The target was 1,4-dihydroxy-2-naphthoyl-CoA hydrolase from Cyanobacteriota.

Target sequence: MPFIYNRSVYFRDTDAAGVVYFAQVLVICHEAYEASLAAFGINLRTFFQNSELAIPITHASVDFLRPIYCGDRLLVYLTPQLASETEFQVKYALFVDQQDKPVSQALTRHVCIHPTQRKRQPLSEEMQQWCQKCQG

Starting minibinder sequence: GYIDVVVRFPRPVEIDLFLLDALRGSHNPDRLEIDAFGGDRSVFRLIYRDERRRPLILESAERLARELRRRFGAEVEVVEN

Nothing here was measured; every structure and every effect on binding is a computed prediction.

The first variant made N28L and E33Y in the starting design, which served as the parent. The binder's loop residue Asn28 had hydrogen-bonded to the backbone of target Val20 and Phe22 and rested against Phe22, while Glu33, in its second strand, had grazed target Ala60 and Ser61. The variant was predicted to underperform the parent and was dropped. Leu28 lay against target Phe22 and Phe64, Tyr33 met target His59, and binder Arg31 lost its hydrogen bond to target Ser61. Lost polar contacts may have outweighed the added packing, though neither substitution was isolated.

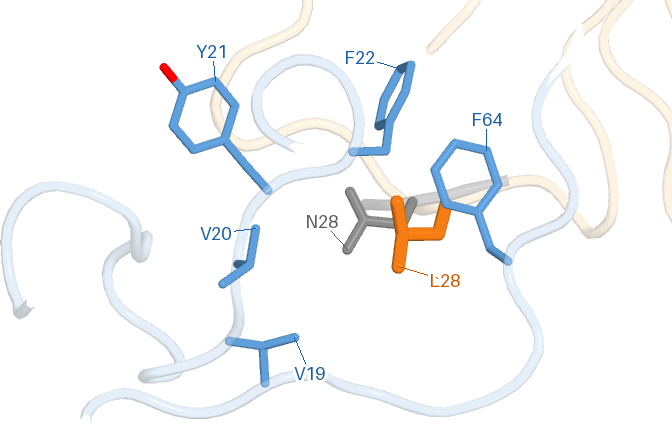
N28L beside target Val20, Phe22 and Phe64, with the old side chain gray, the new one orange and target residues blue. The close-ups each come from a single predicted structure, whose polar contacts are dashed; a bond that most other predictions lack is treated as absent in the text.

G25L was next paired with E33Y. The binder's loop residue Gly25 had only brushed target Tyr21, as Glu33 had target Ala60 and Ser61. Predicted affinity went down, and the parent was kept. Leu25 reached target Phe22, and Tyr33 leaned on target Ser61, which again lost its bond to binder Arg31. The shared tyrosine was a plausible cause, perhaps being too bulky here.

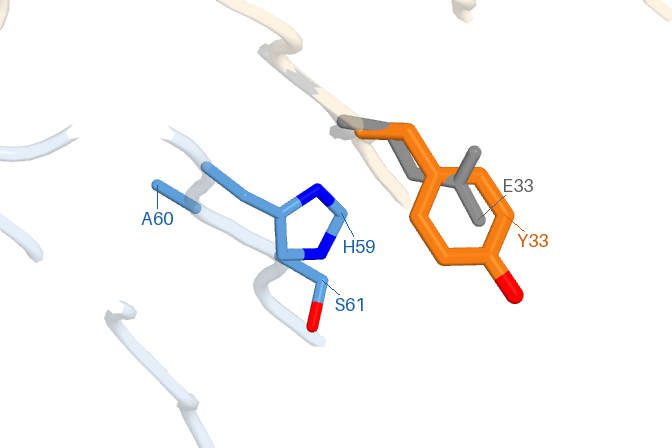
E33Y with target His59, Ala60 and Ser61.

R31N and D35L both changed the binder's second strand. Arg31 had formed a salt bridge with target Asp63 and a hydrogen bond with Ser61, and Asp35 had hydrogen-bonded to target His59. Under this variant, the modelled interaction was disfavoured, so the parent stayed. Asn31 hydrogen-bonded to target Ser61, Asp63 and the Val62 backbone, while Leu35 merely rested on His59. Binder Glu33 gained hydrogen bonds too, but these apparently did not make up for the losses, which included binder Ala36's packing against target Thr58.

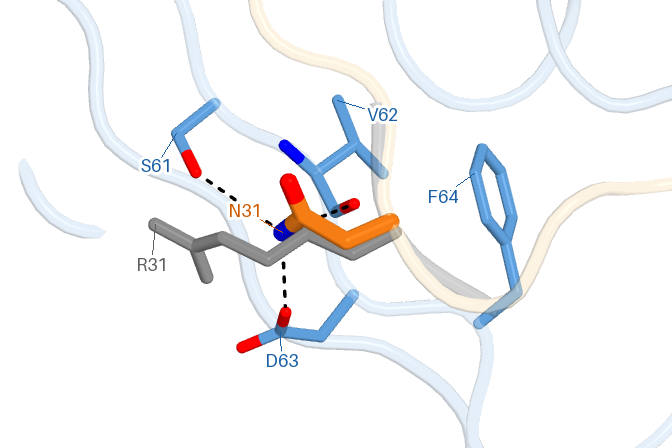
R31N with target Ser61, Val62 and Asp63.

P29L replaced a binder loop proline that had sat against target Phe64. Carrying it, the binder was expected to bind like the parent, which was retained. Leu29 touched both target Phe22 and Phe64, but neighbouring binder Asn28 lost its hydrogen bonds and packing. The gain and loss may have cancelled.

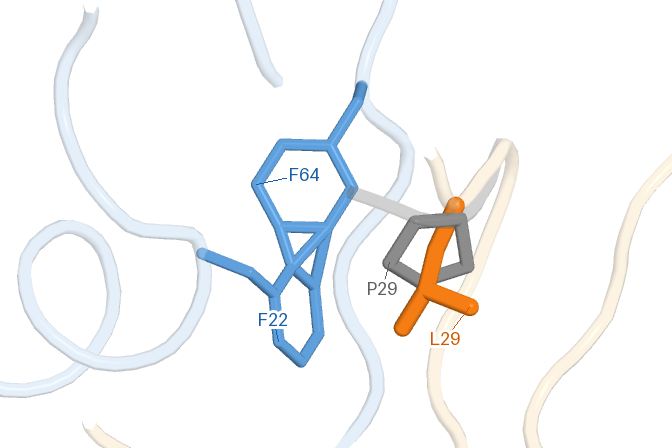
P29L with target Phe22 and Phe64.

E14W came with I34W. The binder's loop residue Glu14 had touched target Pro56 and formed a salt bridge with Arg118; its strand residue Ile34 had contacted target Ala60 and made backbone hydrogen bonds to His59 and Ala60. The pair appeared inconsequential for predicted binding and was not kept. Trp14 covered target Pro56, Thr58 and Ile113, and Trp34 added target Ile57 with its backbone bonds intact. The extra surface perhaps offset the loss of the salt bridge and of binder Ile15's contact with Ile57.

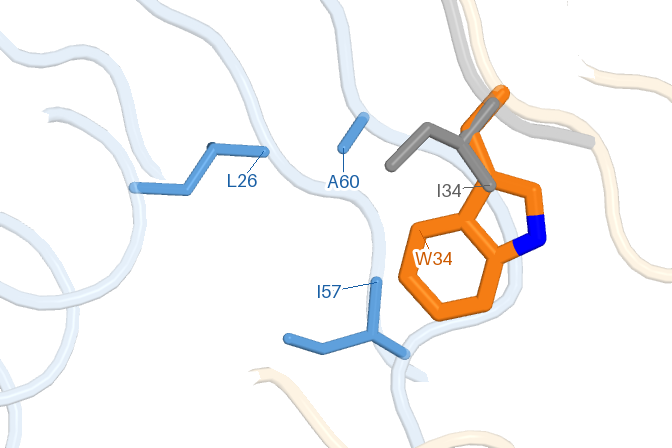
I34W with target Leu26, Ile57 and Ala60.

E33Y was then combined with D35H. Binder Glu33 had made only glancing contacts, whereas Asp35 had hydrogen-bonded to target His59. The modelled complex was likely looser than the parent's, and the variant was set aside. Tyr33 lay on target His59, His35 scarcely reached target Thr58 and His59, and binder Arg31 again released target Ser61. Every variant containing Tyr33 had fared worse, although here the lost Asp35 bond could also have been responsible.

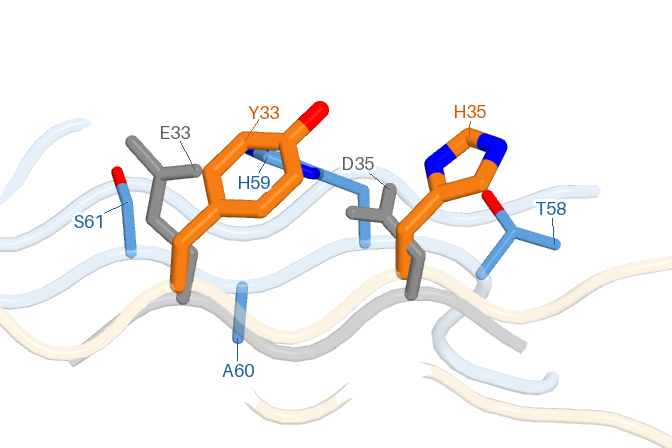
E33Y and D35H with target Thr58, His59, Ala60 and Ser61.

L17Y altered the binder's first helix, where Leu17 had nestled against Val27 and His30 on a target helix. In the prediction it performed like the parent and was not adopted. Tyr17 kept only the Val27 contact, suggesting that the exact fit of leucine was not essential.

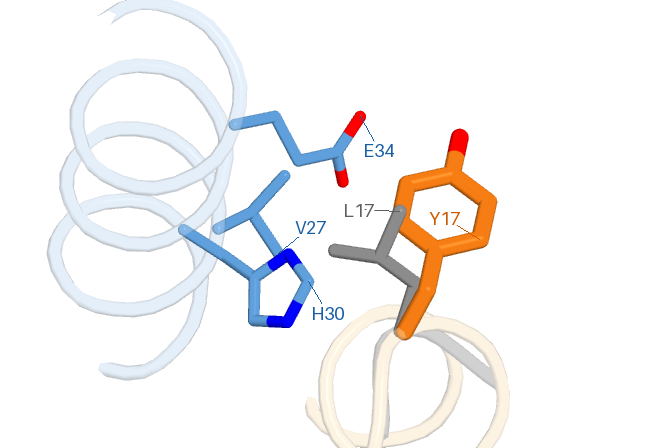
L17Y with target Val27, His30 and Glu34.

E14I and I15L changed adjacent binder loop residues. Glu14 had engaged target Pro56 and Arg118, and Ile15 had touched target Ile57. Computed affinity was flat, leaving the parent in place. Ile14 lay against Arg118 without a charge pair, and Leu15 made no lasting contact. Gains elsewhere may have compensated: binder Leu17 reached target Leu26, binder Leu20 reached target Ala23, and binder Asp21 hydrogen-bonded to target Tyr21.

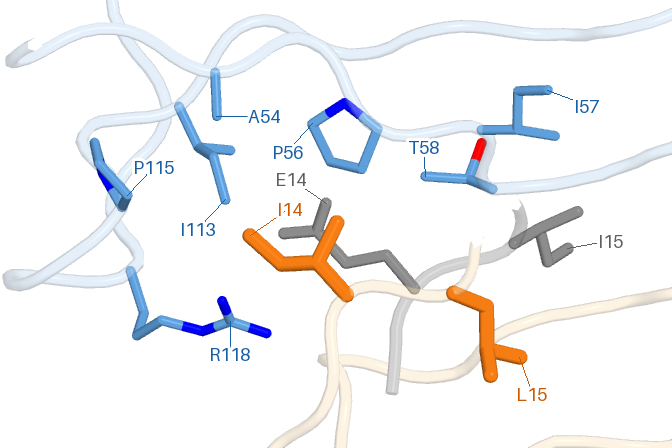
E14I and I15L with target Pro56, Ile57 and Arg118.

E14K was introduced with L32P. Binder Glu14 had paired with target Arg118, while Leu32, in the second strand, had bonded backbone to backbone with target Val62 and touched Phe64. Under this variant, interaction was predicted to be strongly disfavoured, and the parent stood. The binder could not be placed reliably, so no new contacts could be read. Proline lacks the amide hydrogen used in strand pairing, and lysine would bring a positive charge near target Arg118; either or both could have been at fault.

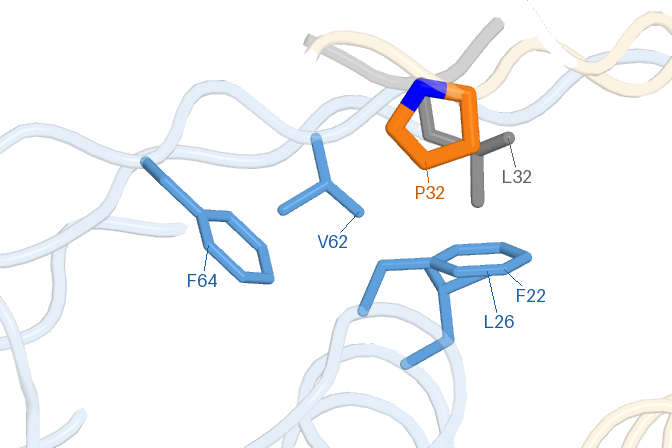
L32P with target Phe22, Leu26, Val62 and Phe64.

G25Y was coupled with R54L. Binder Gly25 had skimmed target Tyr21, and Arg54, in the binder's second helix, had no regular partner on the target. With both substitutions, the binder was predicted to bind like the parent, and neither was kept. Tyr25 met target Asp15, while Leu54 stayed out of contact. Binder Leu23 gained target Phe22 and binder Arg24 bonded to the backbone of target Arg12, seemingly to little net effect.

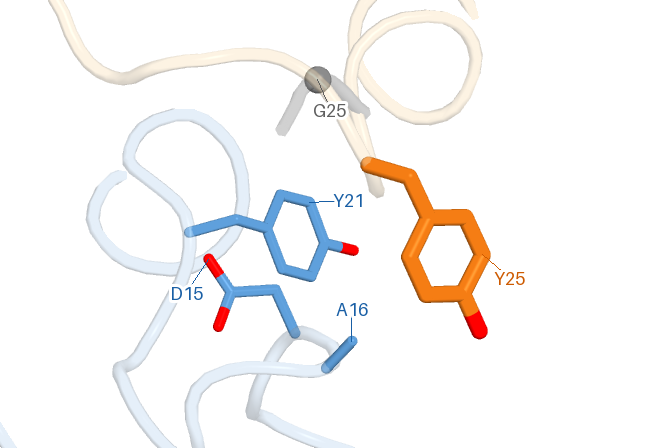
G25Y with target Asp15, Ala16 and Tyr21.

G25V and E33S replaced two lightly engaged binder residues, Gly25 near target Tyr21 and Glu33 near target Ala60 and Ser61. They appeared to make no difference to computed binding, so the parent remained. Val25 settled against target Phe22, and Ser33 stayed marginal. Binder Leu23 and Ile34 lost their packing with target Ala23 and Ala60, respectively, which may have balanced the gain.

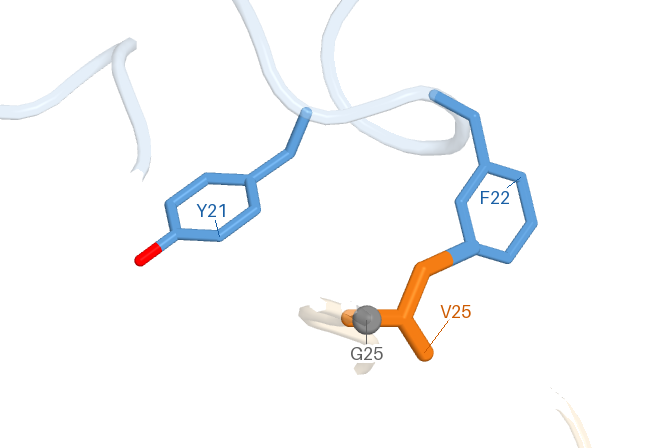
G25V with target Tyr21 and Phe22.

L20H changed a leucine in the binder's first helix that had lain against target Leu26 and Val27. The predicted complex was likely no different in strength, and the parent was retained. His20 hardly reached Val27, but binder Leu19 took up the contact with Leu26. A neighbour standing in may explain why a more polar residue was tolerated at this hydrophobic patch.

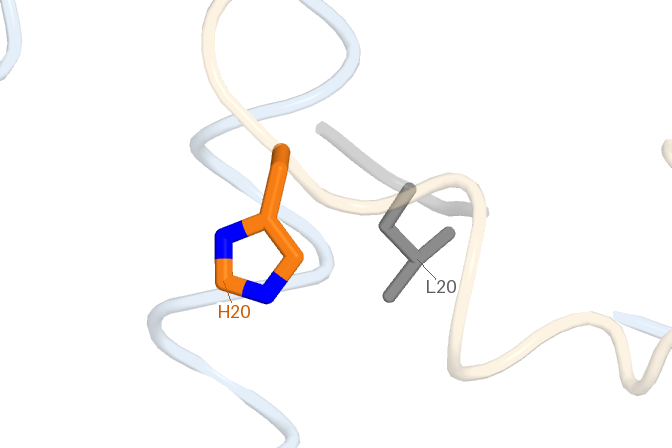
L20H, with the old binder laid onto the new pose and no target residue near enough to draw.

G25K was tried with I34W. Binder Gly25 had grazed target Tyr21, and Ile34 had rested on target Ala60 while bonding through its backbone to His59 and Ala60. The variant was computed to underperform the parent and was dropped. Lys25 found no stable partner. Trp34 kept the backbone bonds and spread over target Ile57, His59 and Ala60, while binder Ile15 again lost Ile57. Since I34W had been tolerated alongside E14W, either the lysine was costly or Trp14 had perhaps masked a penalty.

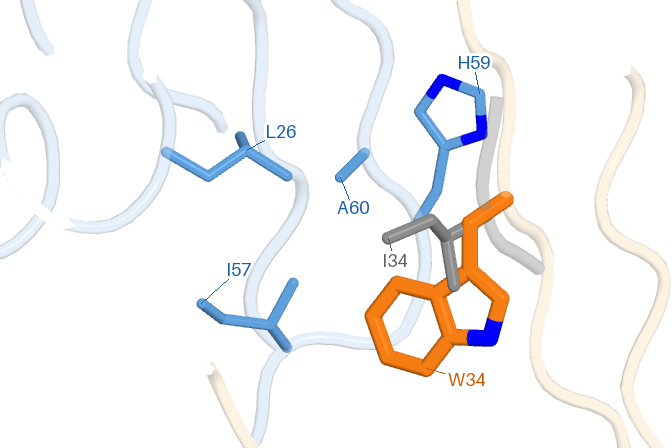
I34W with target Leu26, Ile57, His59 and Ala60.

L20M was combined with R31K. Binder Leu20 had touched target Leu26 and Val27, and binder Arg31 had bonded to target Ser61 and Asp63. Predicted affinity held level, and the parent stayed. Met20 retained only Val27, and Lys31 lay against Asp63 without a salt bridge. New hydrogen bonds from binder Arg24 to the backbone of target Arg12 and Thr14 may have made up the difference.

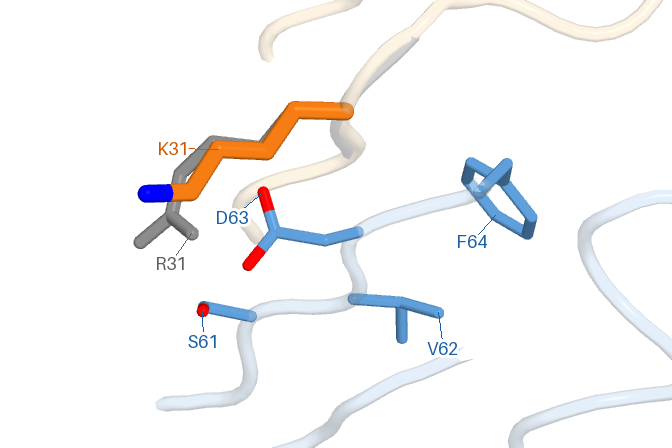
R31K with target Ser61, Val62, Asp63 and Phe64.

E14Q and N28F altered two binder loops. Glu14 had contacted target Pro56 and Arg118, and Asn28 had bonded to the backbone of target Val20 and Phe22. Under this variant, the modelled interaction was essentially unaffected, and neither substitution was carried forward. Gln14 lost touch with the target, whereas Phe28 sat among target Tyr21, Phe22 and Phe64. Aromatic packing plausibly replaced what the polar contacts had supplied.

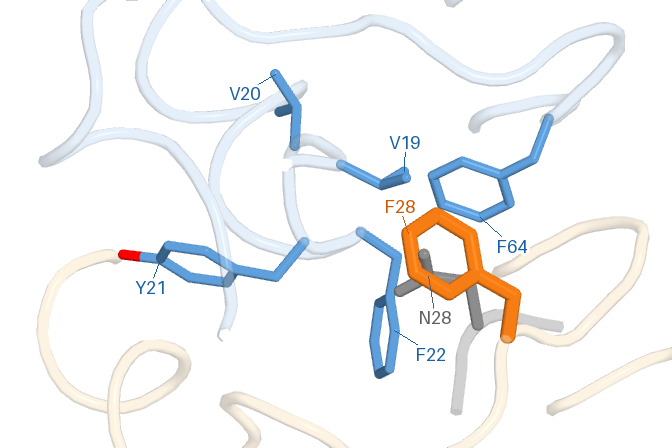
N28F with target Val20, Tyr21, Phe22 and Phe64.

E33M was made alone, at the binder strand position that had brushed target Ala60 and Ser61. Carrying it, the binder was expected to bind like the parent, which was kept. Met33 remained peripheral, and binder Arg31 lost its hydrogen bond to target Ser61. That loss by itself was therefore unlikely to explain the E33Y results.

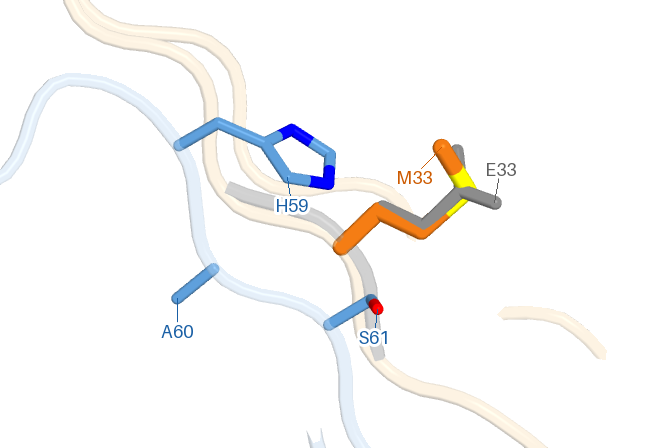
E33M with target His59, Ala60 and Ser61.

E14D came with S42V. Binder Glu14 had touched target Pro56 and paired with Arg118, while Ser42, in the binder's third strand, had no persistent target contact. The pair appeared beneficial to predicted binding, and this variant became the parent. Asp14 kept both contacts, Val42 made none, and binder Ile34 stopped packing against target Ala60. The contacts did not explain the gain. A shorter, less flexible acid or valine's preference for strands might have contributed, but the two were not separated.

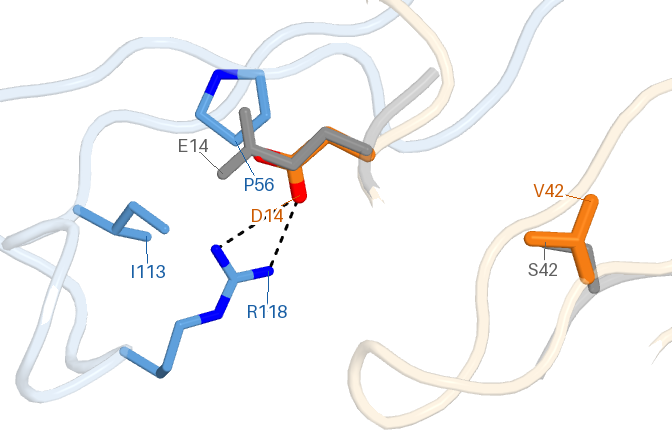
E14D and S42V with target Pro56, Ile113 and Arg118.

L17P was made in this new parent, where binder Leu17 no longer held a consistent target contact. The modelled complex was likely tighter than the parent's, and the substitution was carried forward. Pro17 rested against target His30, and binder Leu20 gained target Ala23. Proline is often accommodated near the start of a helix, and its rigid ring may have helped seat this one against the target.

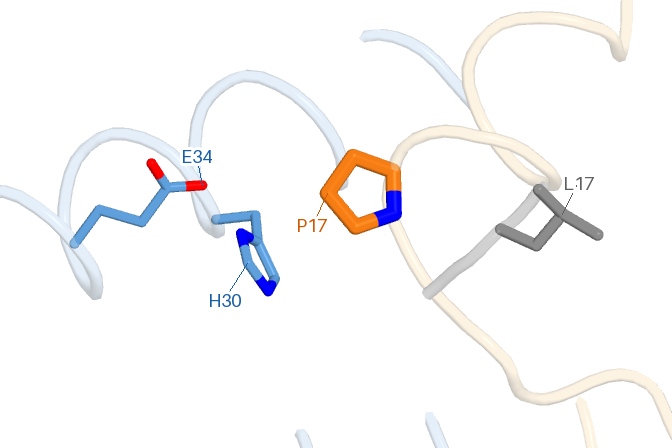
L17P with target His30 and Glu34, the old binder laid onto the new pose.

N28T and L64A were then made together. In the current parent, binder Asn28 had bonded to the backbone of target Val20 and Phe22 and touched Tyr21, Phe22 and Phe64; Leu64, in the binder's second helix, had also touched target Phe22. The variant was predicted to outperform the parent and replaced it. Thr28 lay against target Phe22 and Phe64 without those hydrogen bonds, Ala64 was out of contact, and binder Ile34 regained its packing with target Ala60. The changes may have eased the fit around target Phe22, though neither could be credited alone.

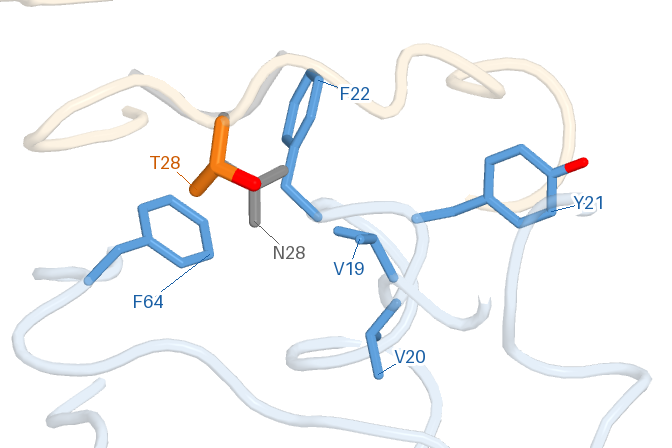
N28T with target Val20, Tyr21, Phe22 and Phe64.

That variant was the best overall. It carried E14D, L17P, N28T, S42V and L64A, had a confidently modelled interface, and was predicted to bind far better than the starting design.

Final sequence: GYIDVVVRFPRPVDIDPFLLDALRGSHTPDRLEIDAFGGDRVVFRLIYRDERRRPLILESAERAARELRRRFGAEVEVVEN

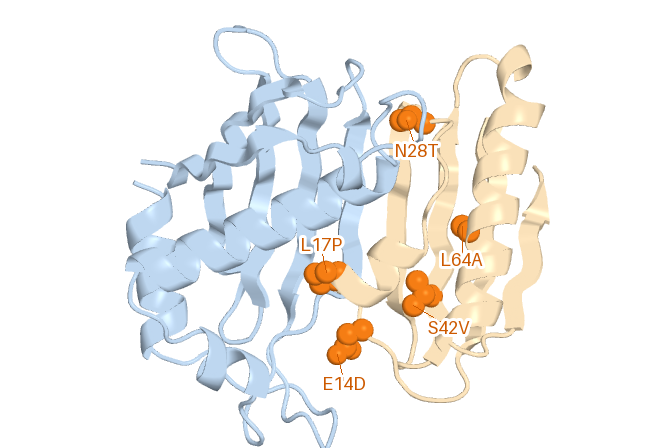
The whole final complex, with the target pale blue, the binder pale orange and the side chains that differ from the start as orange spheres.

Overall, the predictions favoured a binder whose second strand paired with the target's, with the backbones of binder Asp30, Leu32, Ile34 and Ala36 bonded to target Phe64, Val62, Ala60 and Thr58, respectively. Along that strand they appeared to favour a positive side chain at 31, facing target Asp63, and aspartate at 35, facing target His59. The best design also offered a short acid at 14 to target Arg118, accompanied by valine at 42, although that salt bridge was dispensable in several variants.

The favoured packing put binder Pro17 against target His30 and hydrophobic side chains at binder positions 15, 20 and 23 against target Ile57, Leu26, Val27 and Ala23, with some latitude at 15 and 20. Binder Thr28, Pro29, Leu32 and Leu46 gathered around the target's Phe22 and Phe64 patch, with a small residue at binder position 64. Adding bulk at 25 or 33 brought no predicted gain. The predictions argued against tyrosine at 33, replacing Asp35, combining Lys25 with Trp34 and, most strongly, combining a proline at strand position 32 with lysine at 14, although each of these warnings rested on paired substitutions.